The target was a hydrolase from Variovorax, with the sequence: MILFLDFDGVLHPEGESHILNGGVDFCFLPRLEALLREFPHVKIVISSSWREQLLYKTLLKPFSSDIRSRILGATPHSGFGLPPPYGQREGEILAWLQIHDAVDEPWVALDDAYWQFDHCKDHLVTCGSFTGFDDKASAELRARFEGISR

The starting design was a 90-residue minibinder: MSFQLRLLLEVLRAREEFGVPELRVVRIRRYGRRIELRIQLGDDIVEAYYQNGIAYVYDKEGRQLERARVRSLRELAEVAVRAARRLAAQ

Folding the sequences together gives this model.
């Protein structure tokens, strides 16, 4: 199974209070890593817009070494420039699956940008932008991992 | 004062000025010379990008709502909030 992993609004909340408090990026990463350790068959592909601005090794720095070894790469950047097109996240995920001959692989996306998914909404575990990978999102992701890992 | 806080305060001011109290800032991020501002008003998402003196404002479907020269964070905030209000009124 492949997890397509966003960062903003997932691994940390966004919004006014996060900005006002000088918010801590990746504060939910320990929770996600604990869940990933329960499901060692899950591999990770980074789908965050952070991949547009940072070197790949810099993207991996926040992850623990055992989880980092399970990261297969990042989705291709569409190359559309500014502005990003509607449905960009879904299209980038589908491109990665096609490039890696993995279109039949089970996959799930963890993302807050629900409007960037059109045909593949059934693959999406949606985070609230202001709450991130909270208990509700974590329970939903677990159910997806259990449903496929069986 | 951080860049994120400066732009947030301009958006909150514009929110009051344009009479859209339910508008929420989702994201403020800088990527080199590009600024990203995402705001939410009800079910509407507005994505505003600033680069090289130009603000580009889109709805969640990628339709361009606004393309304008802006000279300050205040003007960027005003363009984005005005576009969100206009979209929500449709």
């Amino acid at each position: 199974m492949i997890l397509f992993l966003d960062f903003d609004g997932v691994l940390h909340p966004e919004g006014e209070s996060h900005i006002l408090n000088g918010g801590v990026d990746f504060c939910f990463l320990p929770r996600l890593e604990a869940l990933l350790r329960e499901f060692p068959h899950v591999k990770i592909v980074i789908s965050s817009s952070w991949r547009e601005q940072l070197l790949y090794k810099t993207l991996l720095k926040p992850f623990s070494s055992d989880i980092r070894s399970r990261i297969l790469g990042a989705t291709p950047h569409s190359g559309f420039g500014l502005p990003p097109p509607y449905g960009q996240r879904e299209g980038e995920i589908l491109a990665w699956l096609q490039i890696h001959d993995a279109v039949d692989e089970p996959w799930v996306a963890l993302d807050d940008a629900y409007w960037q998914f059109d045909h593949c909404k059934d693959h999406l575990v949606t985070c609230g932008s202001f709450t991130g990978f909270d208990d509700k999102a974590s329970a939903e992701l677990r159910a997806r991992f259990e449903g496929i890992s069986r | 004062m951080s860049f994120q806080l400066r732009l947030l305060l301009e958006v909150l001011r514009a929110r009051e000025e344009f009479g859209v109290p339910e508008l929420r800032v989702v994201r403020i991020r800088r990527y080199g010379r590009r600024i990203e501002l995402r705001i939410q008003l009800g079910d509407d998402i507005v994505e505003a990008y600033y680069q090289n003196g130009i603000a580009y404002v889109y709805d969640k479907e990628g339709r361009q709502l606004e393309r304008a020269r802006v000279r300050s964070l205040r003007e960027l905030a005003e363009v984005a909030v005005r576009a969100a209000r206009r979209l929500a009124a449709q």

The site combined acidic target residues (D8, E14, E16, D25, D112) with nonpolar patches around I19, W50, L82, W115 and F130. The binder laid its first strand against target G15 and E16, rested its first helix on I19 and L20, and reached the carboxylates with arginines. All structures and outcomes here were predictions, with no measured affinities behind them. Each mutant of the binder was made from, and compared with, the best design so far, called the template.

Y31F, in the first strand, came out ahead in the prediction. The tyrosine had lain against target Q53, whereas the phenylalanine also reached W50 and L54. Losing the hydroxyl probably let the ring settle into this largely nonpolar patch. The mutant became the template.

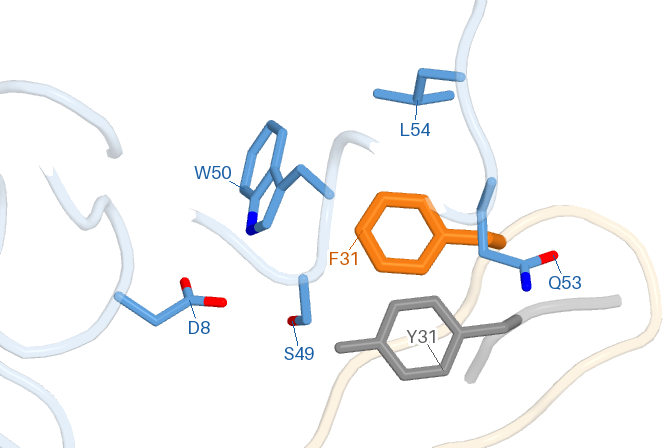
Y31F beside target W50, Q53 and L54, with the old side chain in gray, the new one in orange and target residues in blue. Here and below, any dashes link polar atoms that lie close in one sampled model; the text goes by what most predictions agree on, which may be fewer bonds.

Q64E, in a loop, scored about level with the template and was not retained. Neither side chain made steady contact with the target, so the added charge had no evident partner.

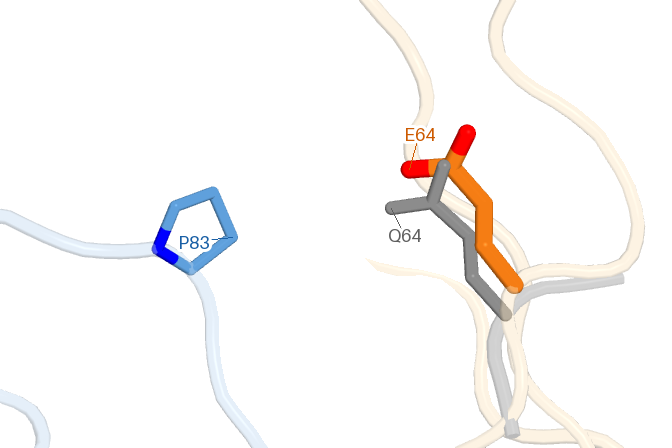
Q64E, with target P83.

The mutant carrying L8F and R24K was predicted to bind more weakly. The helix phenylalanine met target E16, I19 and L20 as the leucine had, and the strand lysine stayed against target F130, but binder V25 no longer packed against target E16. The larger ring may have disturbed the neighboring strand, although the mutations were not separated.

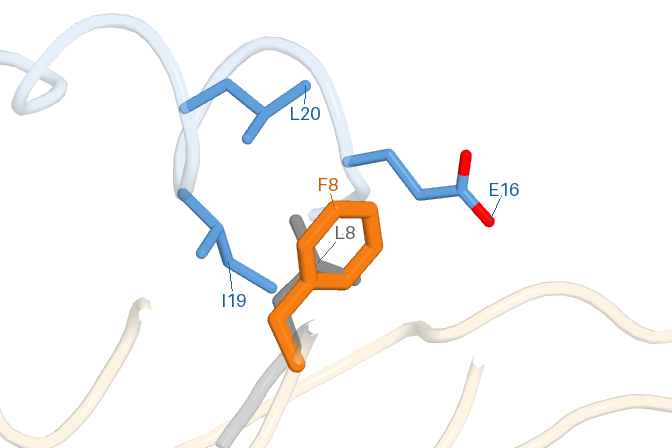
L8F beside target E16, I19 and L20.

L8Q, R34Y and Y56H together scored below the template. Glutamine gave up target L20, and binder V25 lost both its packing and its backbone hydrogen bond with target E16. Position 34 in the second strand still met target Q53, while position 56 in the fourth lost only a glancing contact with target L82. A polar group in the helix's nonpolar contact was a plausible cause.

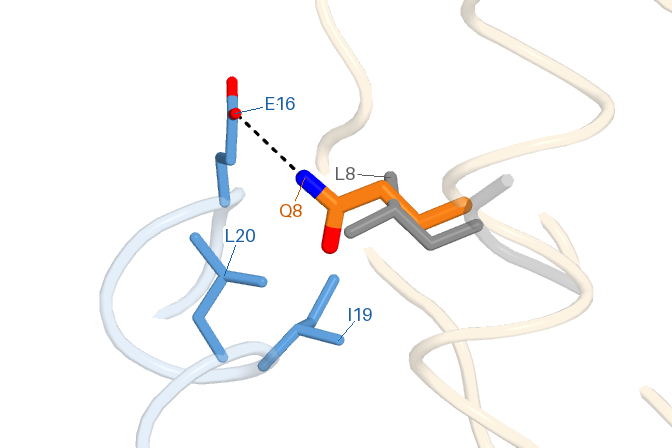
L8Q with target E16, I19 and L20.

With L12I and R24Q, the binder was predicted to bind more tightly, and both mutations were carried forward. Helix position 12 lost a faint contact with target E16, and glutamine lay against target F130 as arginine had. These contacts did not explain the gain.

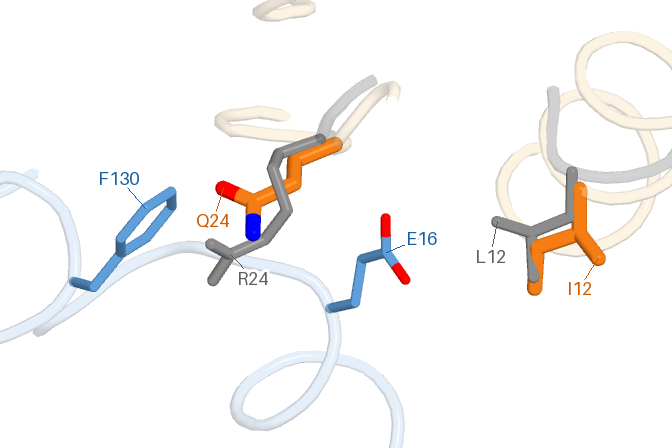
R24Q and L12I, with target E16 and F130.

L5I, F18L and E61R scored above the template, and this mutant replaced it. In the helix, L5 had grazed target I19 and L20, and isoleucine grazed only I19. Neither helix position 18 nor loop position 61 had a steady partner in the template or the mutant, so the reason for the improvement was not visible at the interface.

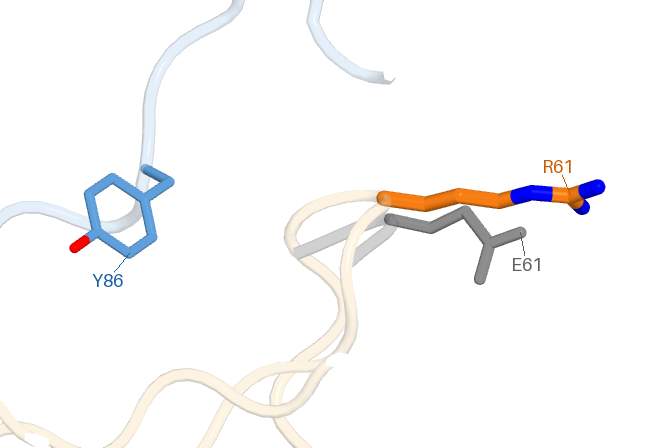
E61R, with target Y86.

The first-strand pair R29W and F31Q came out behind in the prediction. R29 had formed salt bridges with target D8 and D25, hydrogen-bonded to H12 and leaned on W50. Tryptophan, which carries no charge, exchanged all this for contact with target Q53. Glutamine at 31 lost target W50 and L54, and binder R27 and R38 lost their bridges to target D112. Both charge pairing and nonpolar packing appeared to suffer.

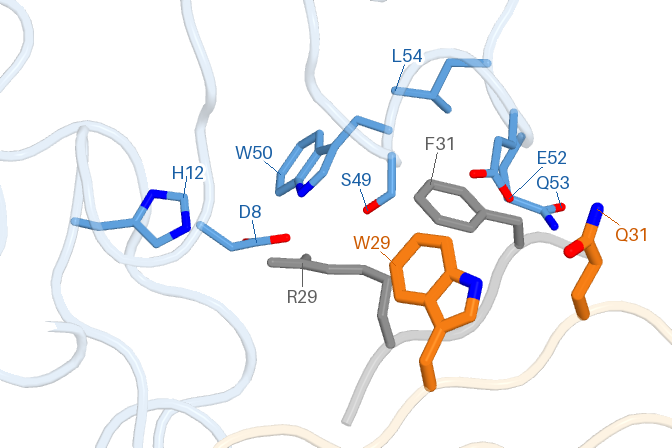
R29W and F31Q among target D8, H12, W50, Q53 and L54.

Weaker binding was predicted for R29I with Q51V. Valine preserved the third strand's contact with target L82, but isoleucine merely brushed target D8 in place of the arginine's polar network. Binder F31, though unchanged, lost target W50 and L54, which suggested that R29 also helped to seat the nearby ring.

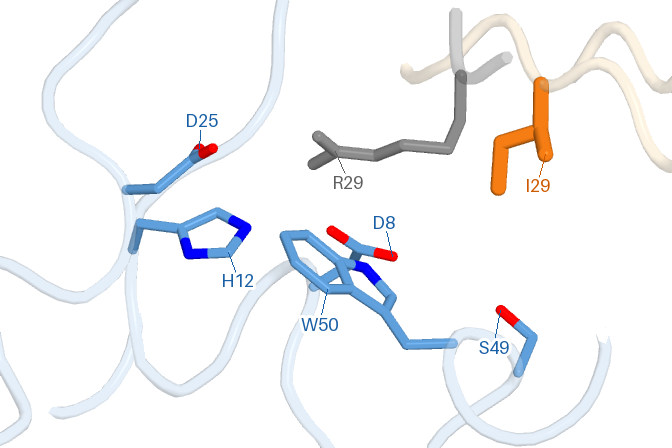
R29I among target D8, H12, D25 and W50.

I5T, L8P and V26Y scored far below the template. Threonine lost a light touch on target I19, and proline, which tends to disrupt helices, retained only target L20. In the first strand, tyrosine kept the backbone hydrogen bond to target G15 and added hydrogen bonds to D112 and S129, yet binder R27 and R38 lost their bridges to D112. The new contacts apparently did not repay those lost.

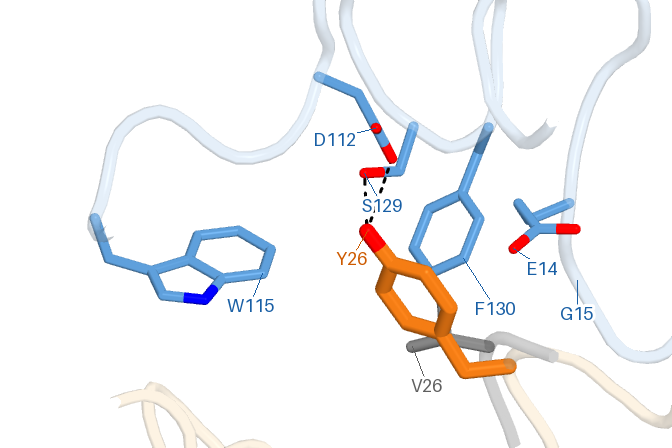
V26Y among target E14, G15, D112, S129 and F130.

The combination of L8F, Q24I and I45Q was predicted to bind far more weakly. Phenylalanine lost target I19, isoleucine at 24 added target E16 to its contact with F130, and glutamine in the third strand remained against target W115. Binder R27 lost its bridge to target D112, although binder I5 and V25 gained contacts. These mixed changes did not readily account for so large a drop.

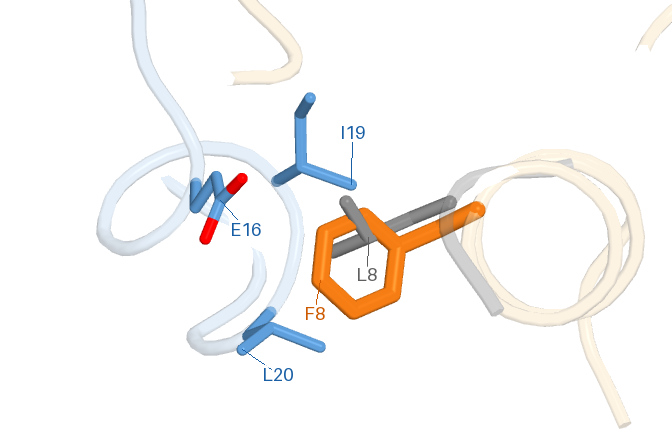
L8F and target E16, I19 and L20.

R15K, F31L and Y56L fell behind in the prediction. Lysine preserved the helix's salt bridge to target E16, and position 56 remained without a steady partner. Leucine at 31 held only target Q53, losing W50 and L54, while binder R34 lost its own contact with Q53. Poorer coverage of this patch may have contributed.

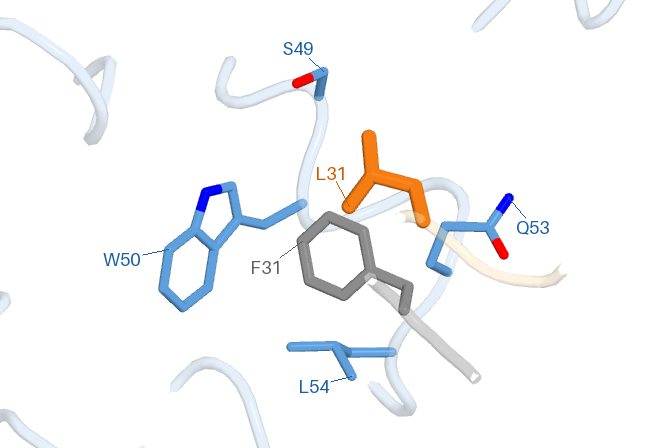
F31L beside target W50, Q53 and L54.

The mutant with V26F, F31Y and R38P came out far behind in the prediction. Proline removed the second strand's salt bridge to target D112 and its packing against W115, and, lacking an amide hydrogen, may also have weakened the sheet. Binder R27 lost target D112 as well. Phenylalanine at 26 added target S129, while tyrosine at 31 lost target L54. No single mutation could be assigned the blame.

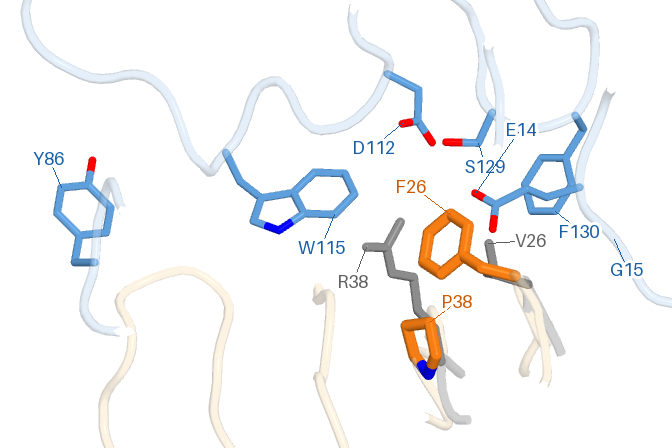
V26F and R38P among target G15, D112, W115, S129 and F130.

F31L with Q51K left the prediction essentially unchanged, and the template stood. Here leucine reached target W50, Q53 and L54 just as phenylalanine had, while lysine gave up target L82. An aromatic ring at 31 therefore seemed dispensable when the patch stayed covered, and the contact from position 51 seemed to matter little.

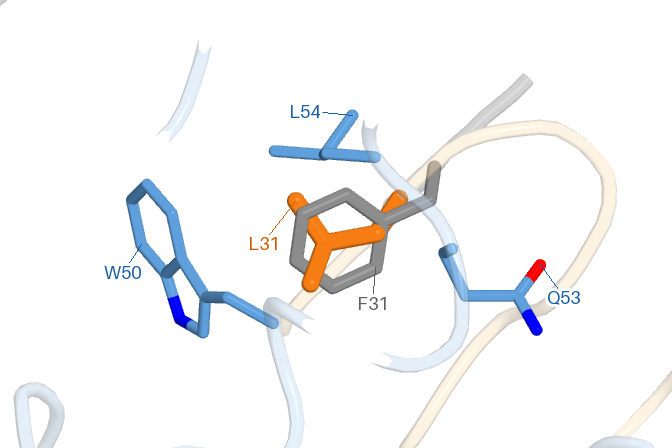
F31L with target W50, Q53 and L54.

I5T, E47I and Y49V scored below the template. Position 5 stayed at the fringe of the interface. In the third strand, E47 had grazed target W115 and Y49 had grazed target P83 and P84, whereas both replacements packed against P83. Further contacts appeared at target G81 and L82, so the loss had no clear explanation at the interface.

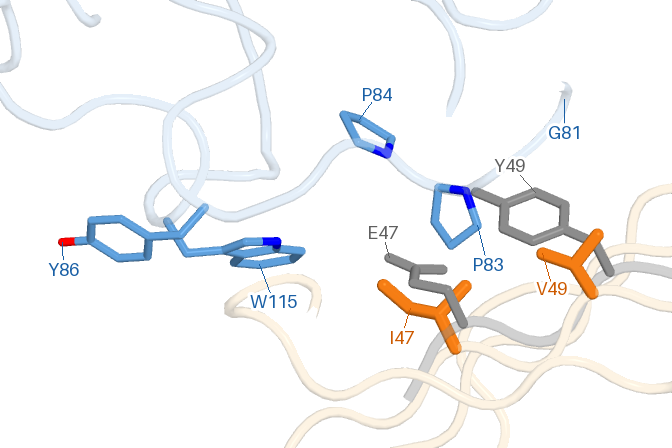
Y49V and E47I near target P83, P84 and W115.

Far weaker binding was predicted for V25R, R34F and R38Y. In the template, these positions had engaged target E16, Q53, and D112 with W115, respectively. The mutant could not be placed reliably on the target, so its contacts were unknown, although tyrosine could not have preserved the salt bridge of R38.

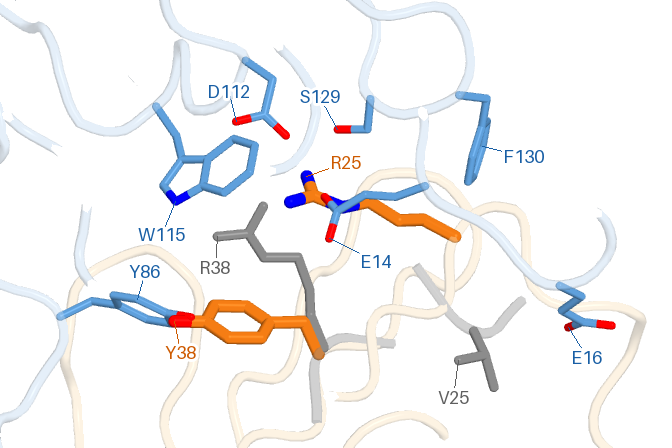
V25R and R38Y, laid onto the template's pose, with target E16, D112 and W115.

V25S, R29P and R38Y scored far below the template. Serine lost the hold on target E16, proline abandoned the network around target D8 and D25, and tyrosine kept target W115 without the bridge to D112. The binder shifted, and its V26, R27 and I28 lost contacts with target F130, E14 and I19, respectively. Removing several anchors at once probably unseated the first strand.

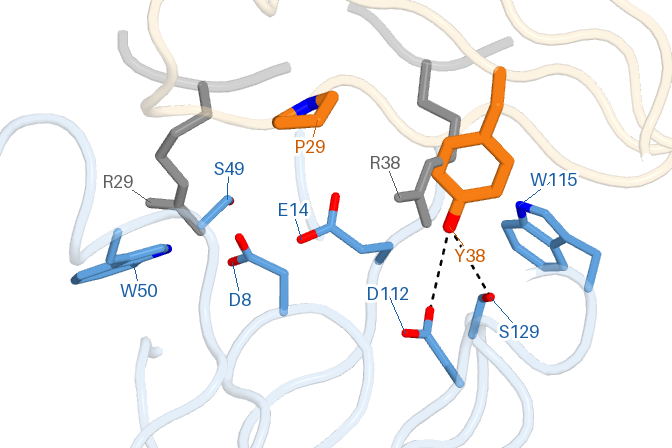
R38Y and R29P among target D8, W50, D112 and W115.

The best design overall carried L5I, L12I, F18L, R24Q, Y31F and E61R. It scored far above the starting design, its interface was predicted with confidence, and its sequence was: MSFQIRLLLEVIRAREELGVPELQVVRIRRFGRRIELRIQLGDDIVEAYYQNGIAYVYDKRGRQLERARVRSLRELAEVAVRAARRLAAQ

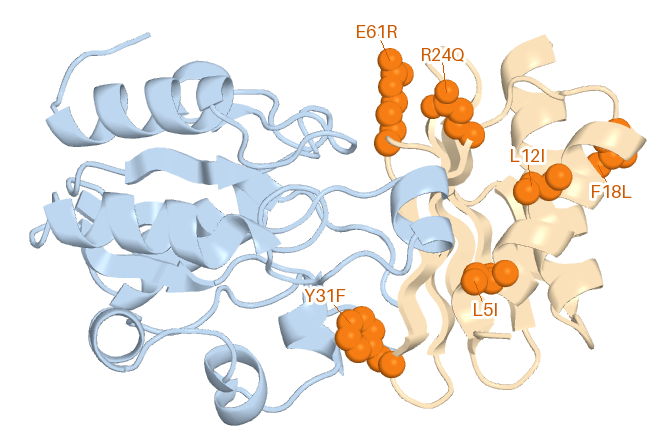
The final complex, with the target in pale blue, the binder in pale orange and side chains that differ from the start as orange spheres.

The predictions favored a binder whose first strand hydrogen-bonded through the backbone at V25 and V26 to target E16 and G15, with arginines at 27, 29 and 38 facing target D8, E14, D25 and D112. Around this charged center they favored nonpolar packing: leucine at 8 against target I19 and L20, and phenylalanine at 31 against target W50, Q53 and L54, where leucine served in one setting. A basic residue at 15 paired with target E16, while binder Q24, I28 and I45 covered target F130, I19 and W115, although their separate contributions were not established.

The predictions disfavored mutants that replaced R29 or R38, put proline in the helix or strands, exchanged L8 or V25, or placed an aromatic ring at 26 or a polar side chain at 31. Most of that evidence came from combined mutations. Added contacts alone were a poor guide, especially when a salt bridge to target D112 was lost alongside them.